Client: The target is the PB1 domain of Arabidopsis thaliana auxin response factor 5: RTYTKVQKTGSVGRSIDVTSFKDYEELKSAIECMFGLEGLLTHPQSSGWKLVYVDYESDVLLVGDDPWEEFVGCVRCIRILSPTE

The starting minibinder has 66 residues: PIIITEKVTEDEADDRVEELAQEENPNYSEEEVEERNGFFESKDGLYPFALQLPSGEWINYIILLQ

Modelled complex:
């Protein structure tokens, strides 16, 4: 299975298998743990942190807006945006 | 760092990293190998990354982007 890059400016990027998660909550929690951002991606409005992805048409979209199965089929890579980005 | 002179697009570089990671870790599964790579920000036509060898040592690489 193809792995998806997850990147954040100033951190070493990692690869994950998005199909190994059952929903956005699991995905966000895994990414938070991986980058030391516990609680910040699940509460983006209060934290200012955003989780975005690039699809195979090169569009940049917010993670969580679409049904999970559609996201899994479209995600090329994921980027964590800090509040200042 | 080890320079890889095959000039490729960024998408092709992603694939190349997975190939190299498996080549450097031939006795590891594909899942295990994903824990043995790290990515840095691409800039100025350079694609920097690191792979962990079976010894546990991390080796830095740079792919030249097209």

What does the site look like?

Consultant: The target presents Lys5, Gly13, Arg14, Ser15 and Arg76 on strands, with Arg1, Tyr3 and Val12 in loops, mixing positive charge with nonpolar surface. The structures here are modelled, and every binding effect is a prediction, not a measurement. Each candidate is compared with the baseline, the best design so far.

Client: Does aspartate in place of the binder's Phe39 help, hurt or do neither?

Consultant: It is predicted to hurt. Phe39, in strand 2, rests against target Lys5, Gly13 and Arg14, pairing its backbone with Gly13. Aspartate yields no reliable binding arrangement, suggesting that complementary charge cannot replace the ring.

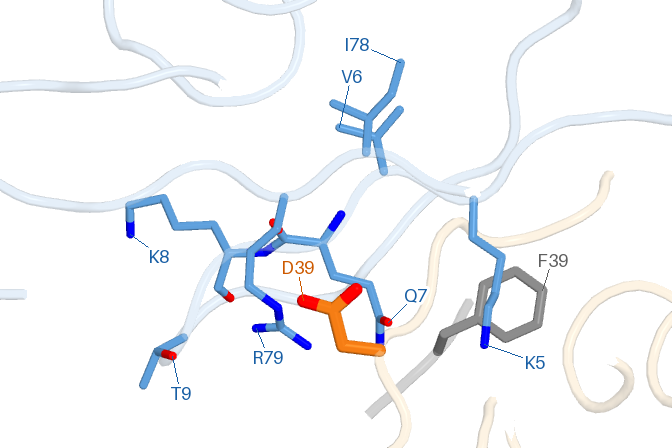
Aspartate in place of Phe39, overlaid on the earlier pose near target Lys5 and Gln7, with the old side chain gray, the new orange and target residues blue. Only one of the repeated predictions is pictured each time, with dashes for its possible hydrogen bonds; the description keeps to bonds found in a majority of the models.

Client: Is tryptophan in place of Phe39 likely to make the binder stickier?

Consultant: No, less sticky by prediction, with no settled placement. It is still aromatic, but perhaps too bulky for this spot.

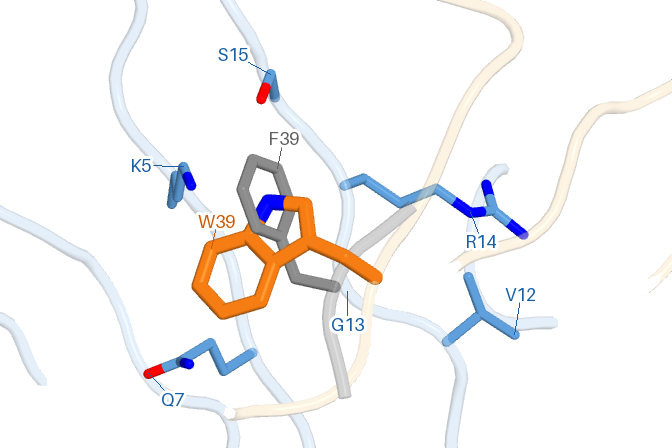
Tryptophan in place of Phe39, near target Lys5, Gly13 and Arg14.

Client: Does glutamine in place of Ser42 weaken or strengthen the grip?

Consultant: It strengthens the predicted grip and enters the baseline. This loop serine has no consistent partner, whereas the longer glutamine just reaches target Lys5. So faint a contact hardly explains the gain.

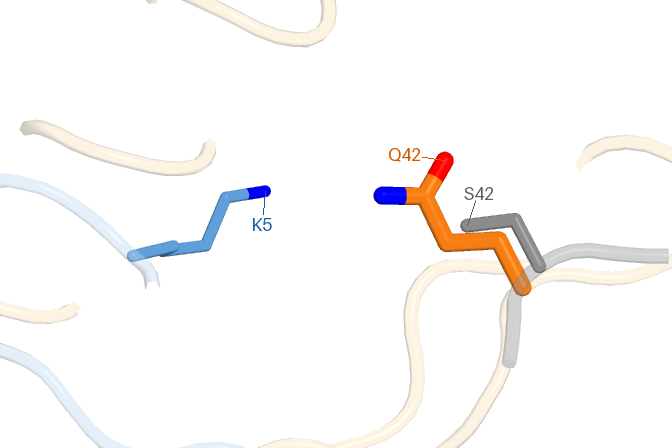
Glutamine in place of Ser42, near target Lys5.

Client: Is arginine in place of Glu35, with lysine in place of Phe39, bad news?

Consultant: Yes, very bad news for predicted binding. The backbone of Glu35, in helix 2, hydrogen-bonds to target Arg14, which Phe39 also touches. The candidate has no dependable placement. Added positive charge may repel this basic site, but the two effects cannot be separated.

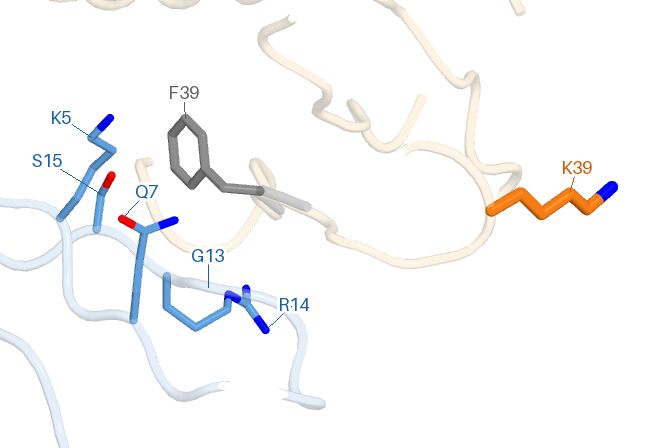
Lysine in place of Phe39, overlaid on the earlier pose near target Lys5 and Arg14.

Client: Would you expect valine in place of Phe40 to destabilise the complex?

Consultant: Yes, I expect a large destabilisation. This loop phenylalanine lies against target Val12, and with valine the docking becomes uncertain. A short, branched side chain probably cannot cover the same surface.

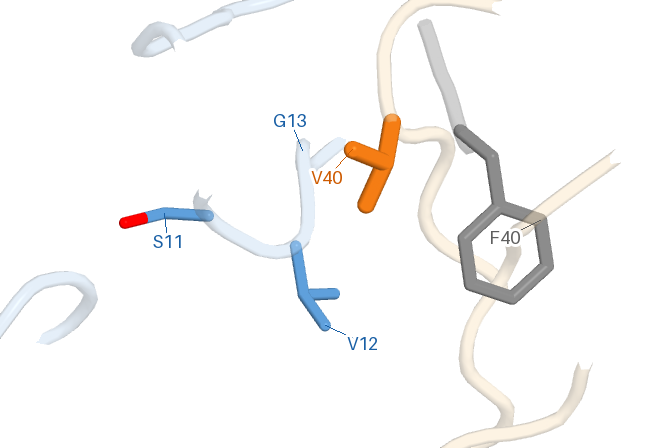
Valine in place of Phe40, near target Val12.

Client: How do you rate leucine in place of Glu31?

Consultant: It hurts predicted binding badly. Glu31, in helix 2, only grazes target Tyr3, yet leucine leaves no trustworthy arrangement. The contacts do not explain this.

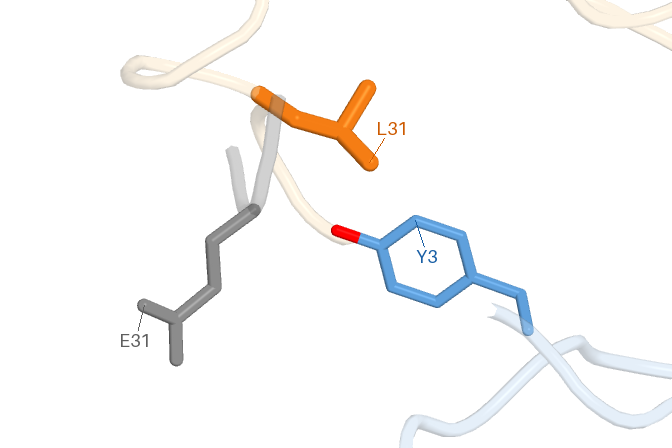
Leucine in place of Glu31, overlaid on the earlier pose near target Tyr3.

Client: Is the binder stickier with lysine in place of Glu31 and histidine in place of Glu34?

Consultant: Yes, it is predicted to be stickier, and both carry forward. In helix 2, Lys31 still grazes target Tyr3 and His34 still leans on it. Binder Glu35 now meets that ring too, while binder Glu10 and Asp11 lose salt bridges to target Lys5 and Arg1. Neither substitution can take sole credit.

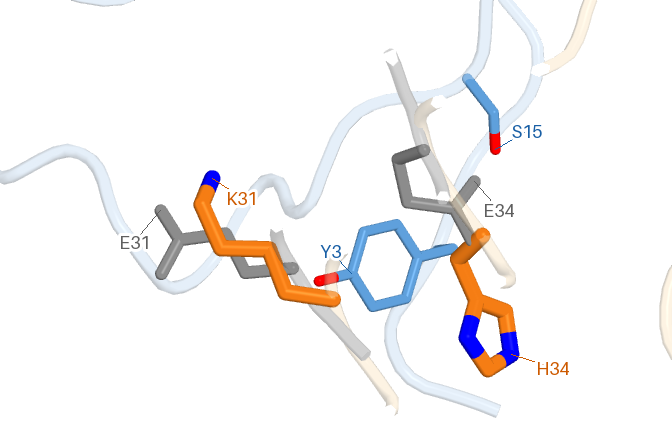
Lysine in place of Glu31 and histidine in place of Glu34, near target Tyr3 and Ser15.

Client: Does asparagine in place of Glu35 loosen or tighten the grip?

Consultant: It greatly loosens the modelled grip. Glu35 lies against target Tyr3 and bonds through its backbone to Arg14; asparagine gives no clear binding mode. Lost length or lost charge could be responsible.

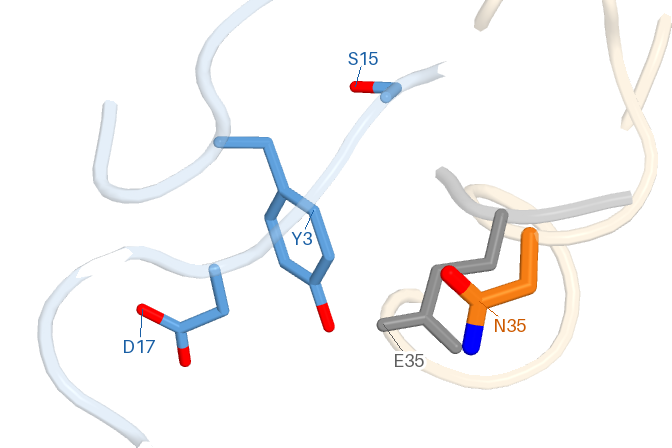
Asparagine in place of Glu35, overlaid on the earlier pose near target Tyr3 and Ser15.

Client: Is tyrosine in place of Asp14 bad news?

Consultant: Yes, the prediction is far worse. Asp14, in helix 1, forms a salt bridge with target Lys5. A bulky, neutral tyrosine cannot supply that pairing, which may be why no reliable complex emerges.

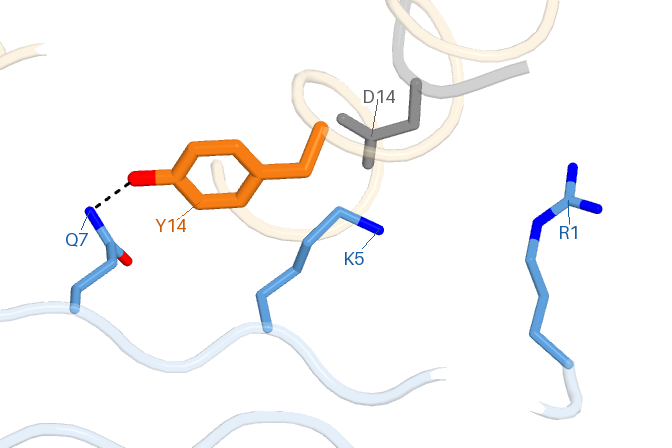
Tyrosine in place of Asp14, near target Arg1 and Lys5.

Client: Would asparagine in place of Glu41 destabilise the complex?

Consultant: Yes, severely, in the model. This loop glutamate touches target Thr9 and hydrogen-bonds to the backbone of Gly10. Asparagine, shorter and uncharged, may fail to keep those contacts, though its placement is unresolved.

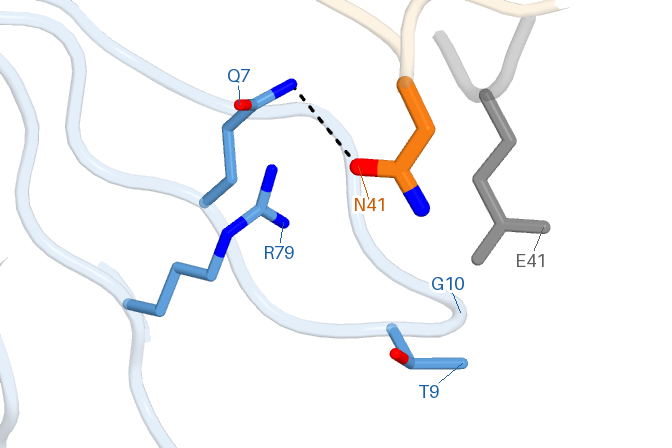
Asparagine in place of Glu41, near target Thr9 and Gly10.

Client: Does glutamate in place of Asp14 help or hurt?

Consultant: It hurts computed binding. The salt bridge to target Lys5 survives, and binder Trp58 gains contact with target Arg14, so the contacts offer no obvious cause. The extra length may simply fit less well.

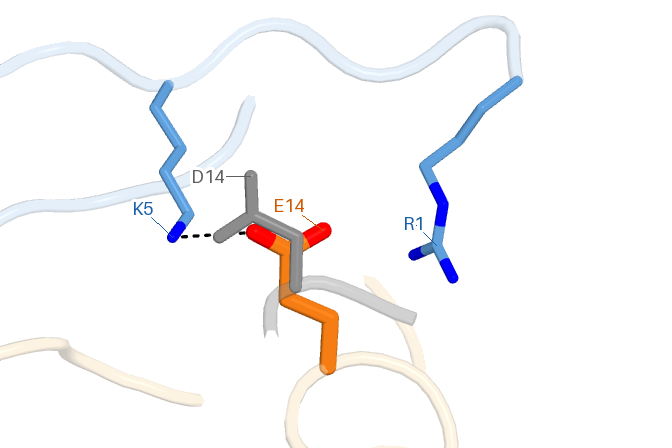
Glutamate in place of Asp14, near target Arg1 and Lys5.

Client: Is leucine in place of Asn37 likely to make the binder stickier?

Consultant: Yes, far stickier by prediction, so it joins the baseline. This strand 2 position keeps its backbone hydrogen bond to target Arg14. Elsewhere, binder Glu10 regains its bridge to target Lys5, binder Asp14 meets target Arg1, and binder Glu30 takes over from Glu35 against target Tyr3. Leucine may act indirectly, since it generally suits strands better than asparagine does.

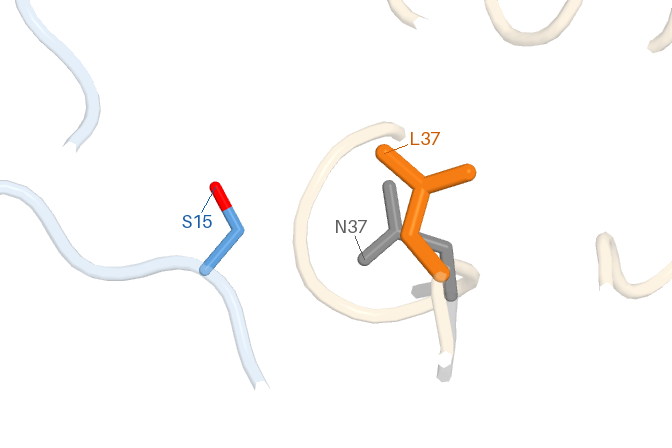
Leucine in place of Asn37, near target Ser15.

Client: How does the grip respond to glutamine in place of Asp14 plus glutamate in place of Phe39?

Consultant: It is predicted to weaken sharply. The pair removes both the charge facing target Lys5 and the ring covering Lys5 and Gly13 through Ser15. No credible placement remains, and either change could contribute.

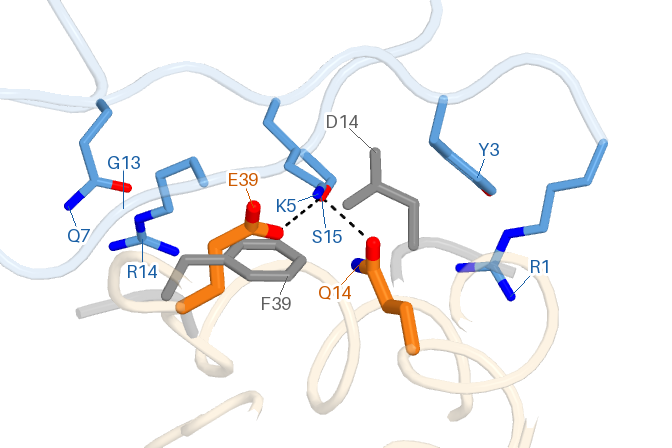
Glutamine in place of Asp14 and glutamate in place of Phe39, near target Arg1, Lys5 and Arg14.

Client: Is leucine in place of Gly38 bad news?

Consultant: No, it is good news for predicted binding, and it is kept. Glycine in strand 2 merely skims target Val12 and Gly13. Leucine settles against Val12 and Arg14, plausibly burying nonpolar surface, including the arginine's hydrocarbon stem. Binder Asp11 also gains contact with target Arg76, although binder Glu41 loses its bridge to target Arg79.

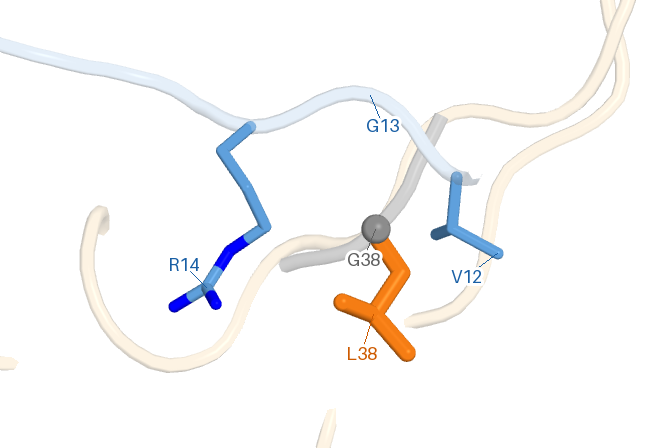
Leucine in place of Gly38, near target Val12, Gly13 and Arg14.

Client: Would valine in place of Leu38, with phenylalanine in place of Gln42, destabilise the complex?

Consultant: Yes, a large loss is expected. Valine still meets target Val12 and Arg14, but phenylalanine gives up glutamine's light touch on Lys5 and Gln7. Binder Glu10 and Asp11 lose their bridges to target Lys5 and Arg1, and the Arg76 contact goes too. The loss cannot be assigned to one substitution.

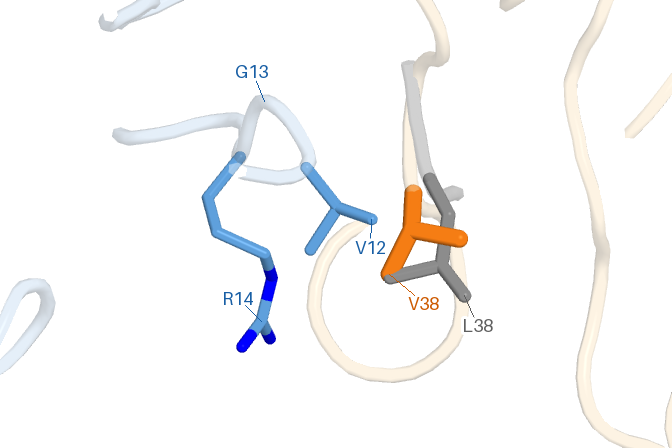
Valine in place of Leu38, near target Val12 and Arg14.

Client: How do you rate asparagine in place of Phe39?

Consultant: It hurts greatly in the prediction. Asparagine keeps the backbone pairing with target Gly13 and still touches Lys5, but no longer covers Arg14 or Ser15. That suggests the ring's broad coverage matters beyond the backbone bond.

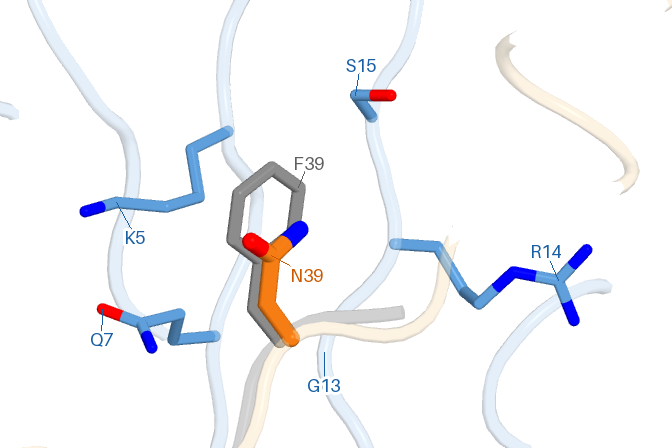
Asparagine in place of Phe39, near target Lys5, Gly13, Arg14 and Ser15.

Client: Is the binder stickier with aspartate in place of Glu35?

Consultant: No, predicted binding is about the same, so Glu35 stays. The backbone bond to target Arg14 persists. Given asparagine's result, charge may matter more than length here, although that comparison rests on an earlier baseline.

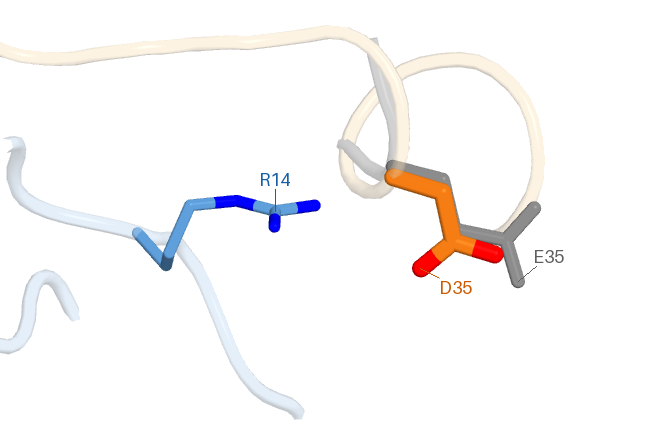
Aspartate in place of Glu35, near target Arg14.

Client: Does isoleucine in place of Phe40 weaken or strengthen the grip?

Consultant: It weakens the computed grip greatly. Isoleucine only brushes target Val12, and binder Glu10 and Asp11 lose their bridges to target Lys5 and Arg1. As with valine, being hydrophobic seems insufficient without the ring's reach or shape.

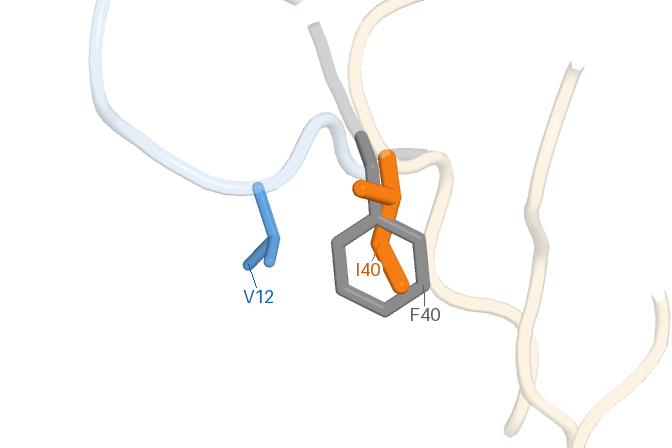
Isoleucine in place of Phe40, near target Val12.

Client: Is methionine in place of Leu37 bad news?

Consultant: Neither good nor bad by prediction, so Leu37 remains. Both now sit only lightly against target Gly13 and Arg14. Methionine also grazes Ser15, while binder Asp14 loses its packing against target Arg1. Either nonpolar side chain appears to serve.

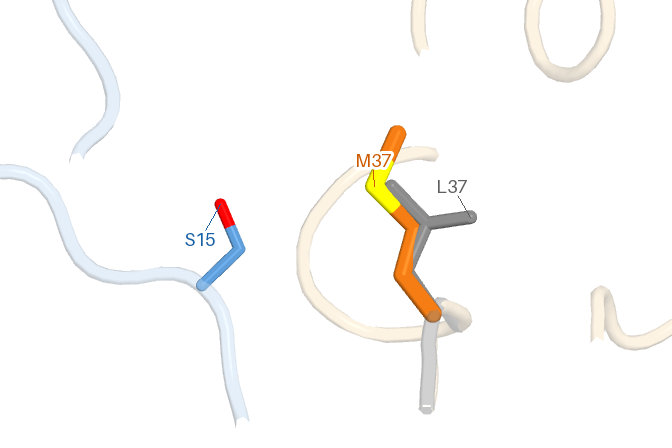
Methionine in place of Leu37, near target Ser15.

Client: Which design comes out best overall?

Consultant: The one carrying Lys31, His34, Leu37, Leu38 and Gln42, predicted to bind far better than the start, with a confidently modelled interface: PIIITEKVTEDEADDRVEELAQEENPNYSEKEVHERLLFFEQKDGLYPFALQLPSGEWINYIILLQ

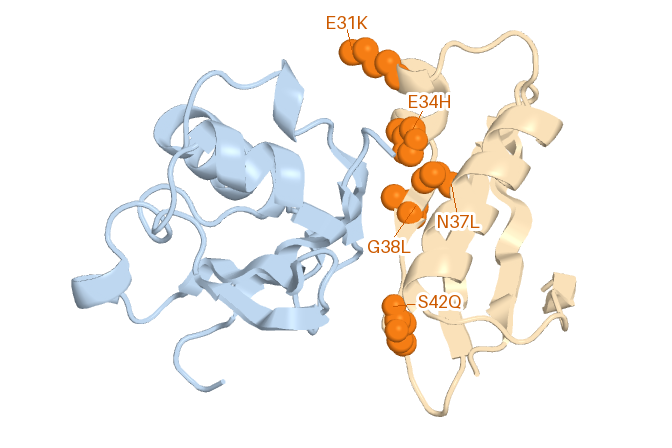
The final complex, with the target pale blue, the binder pale orange and side chains that differ from the start as orange spheres.

Client: What does this target want from a binder?

Consultant: The predictions favor a nonpolar centre: Leu38 against target Val12 and Arg14, Phe39 across target Lys5 and Gly13 through Ser15, and Phe40 on target Val12. Leucine or methionine suits neighbouring position 37.

Around that centre they favor acids. Binder Glu10, Asp11, Asp14 and Asp15 face target Arg1 and Lys5, with aspartate preferred at 14. Either acid serves at 35, and Glu41 sits against target Thr9. Gln42 is favored too, as is the pairing of Lys31 with His34, whose ring meets target Tyr3 and Ser15.

They argue against replacing either phenylalanine, even with tryptophan at 39, against neutral replacements for the acids at 14, 35 and 41, and against leucine at 31.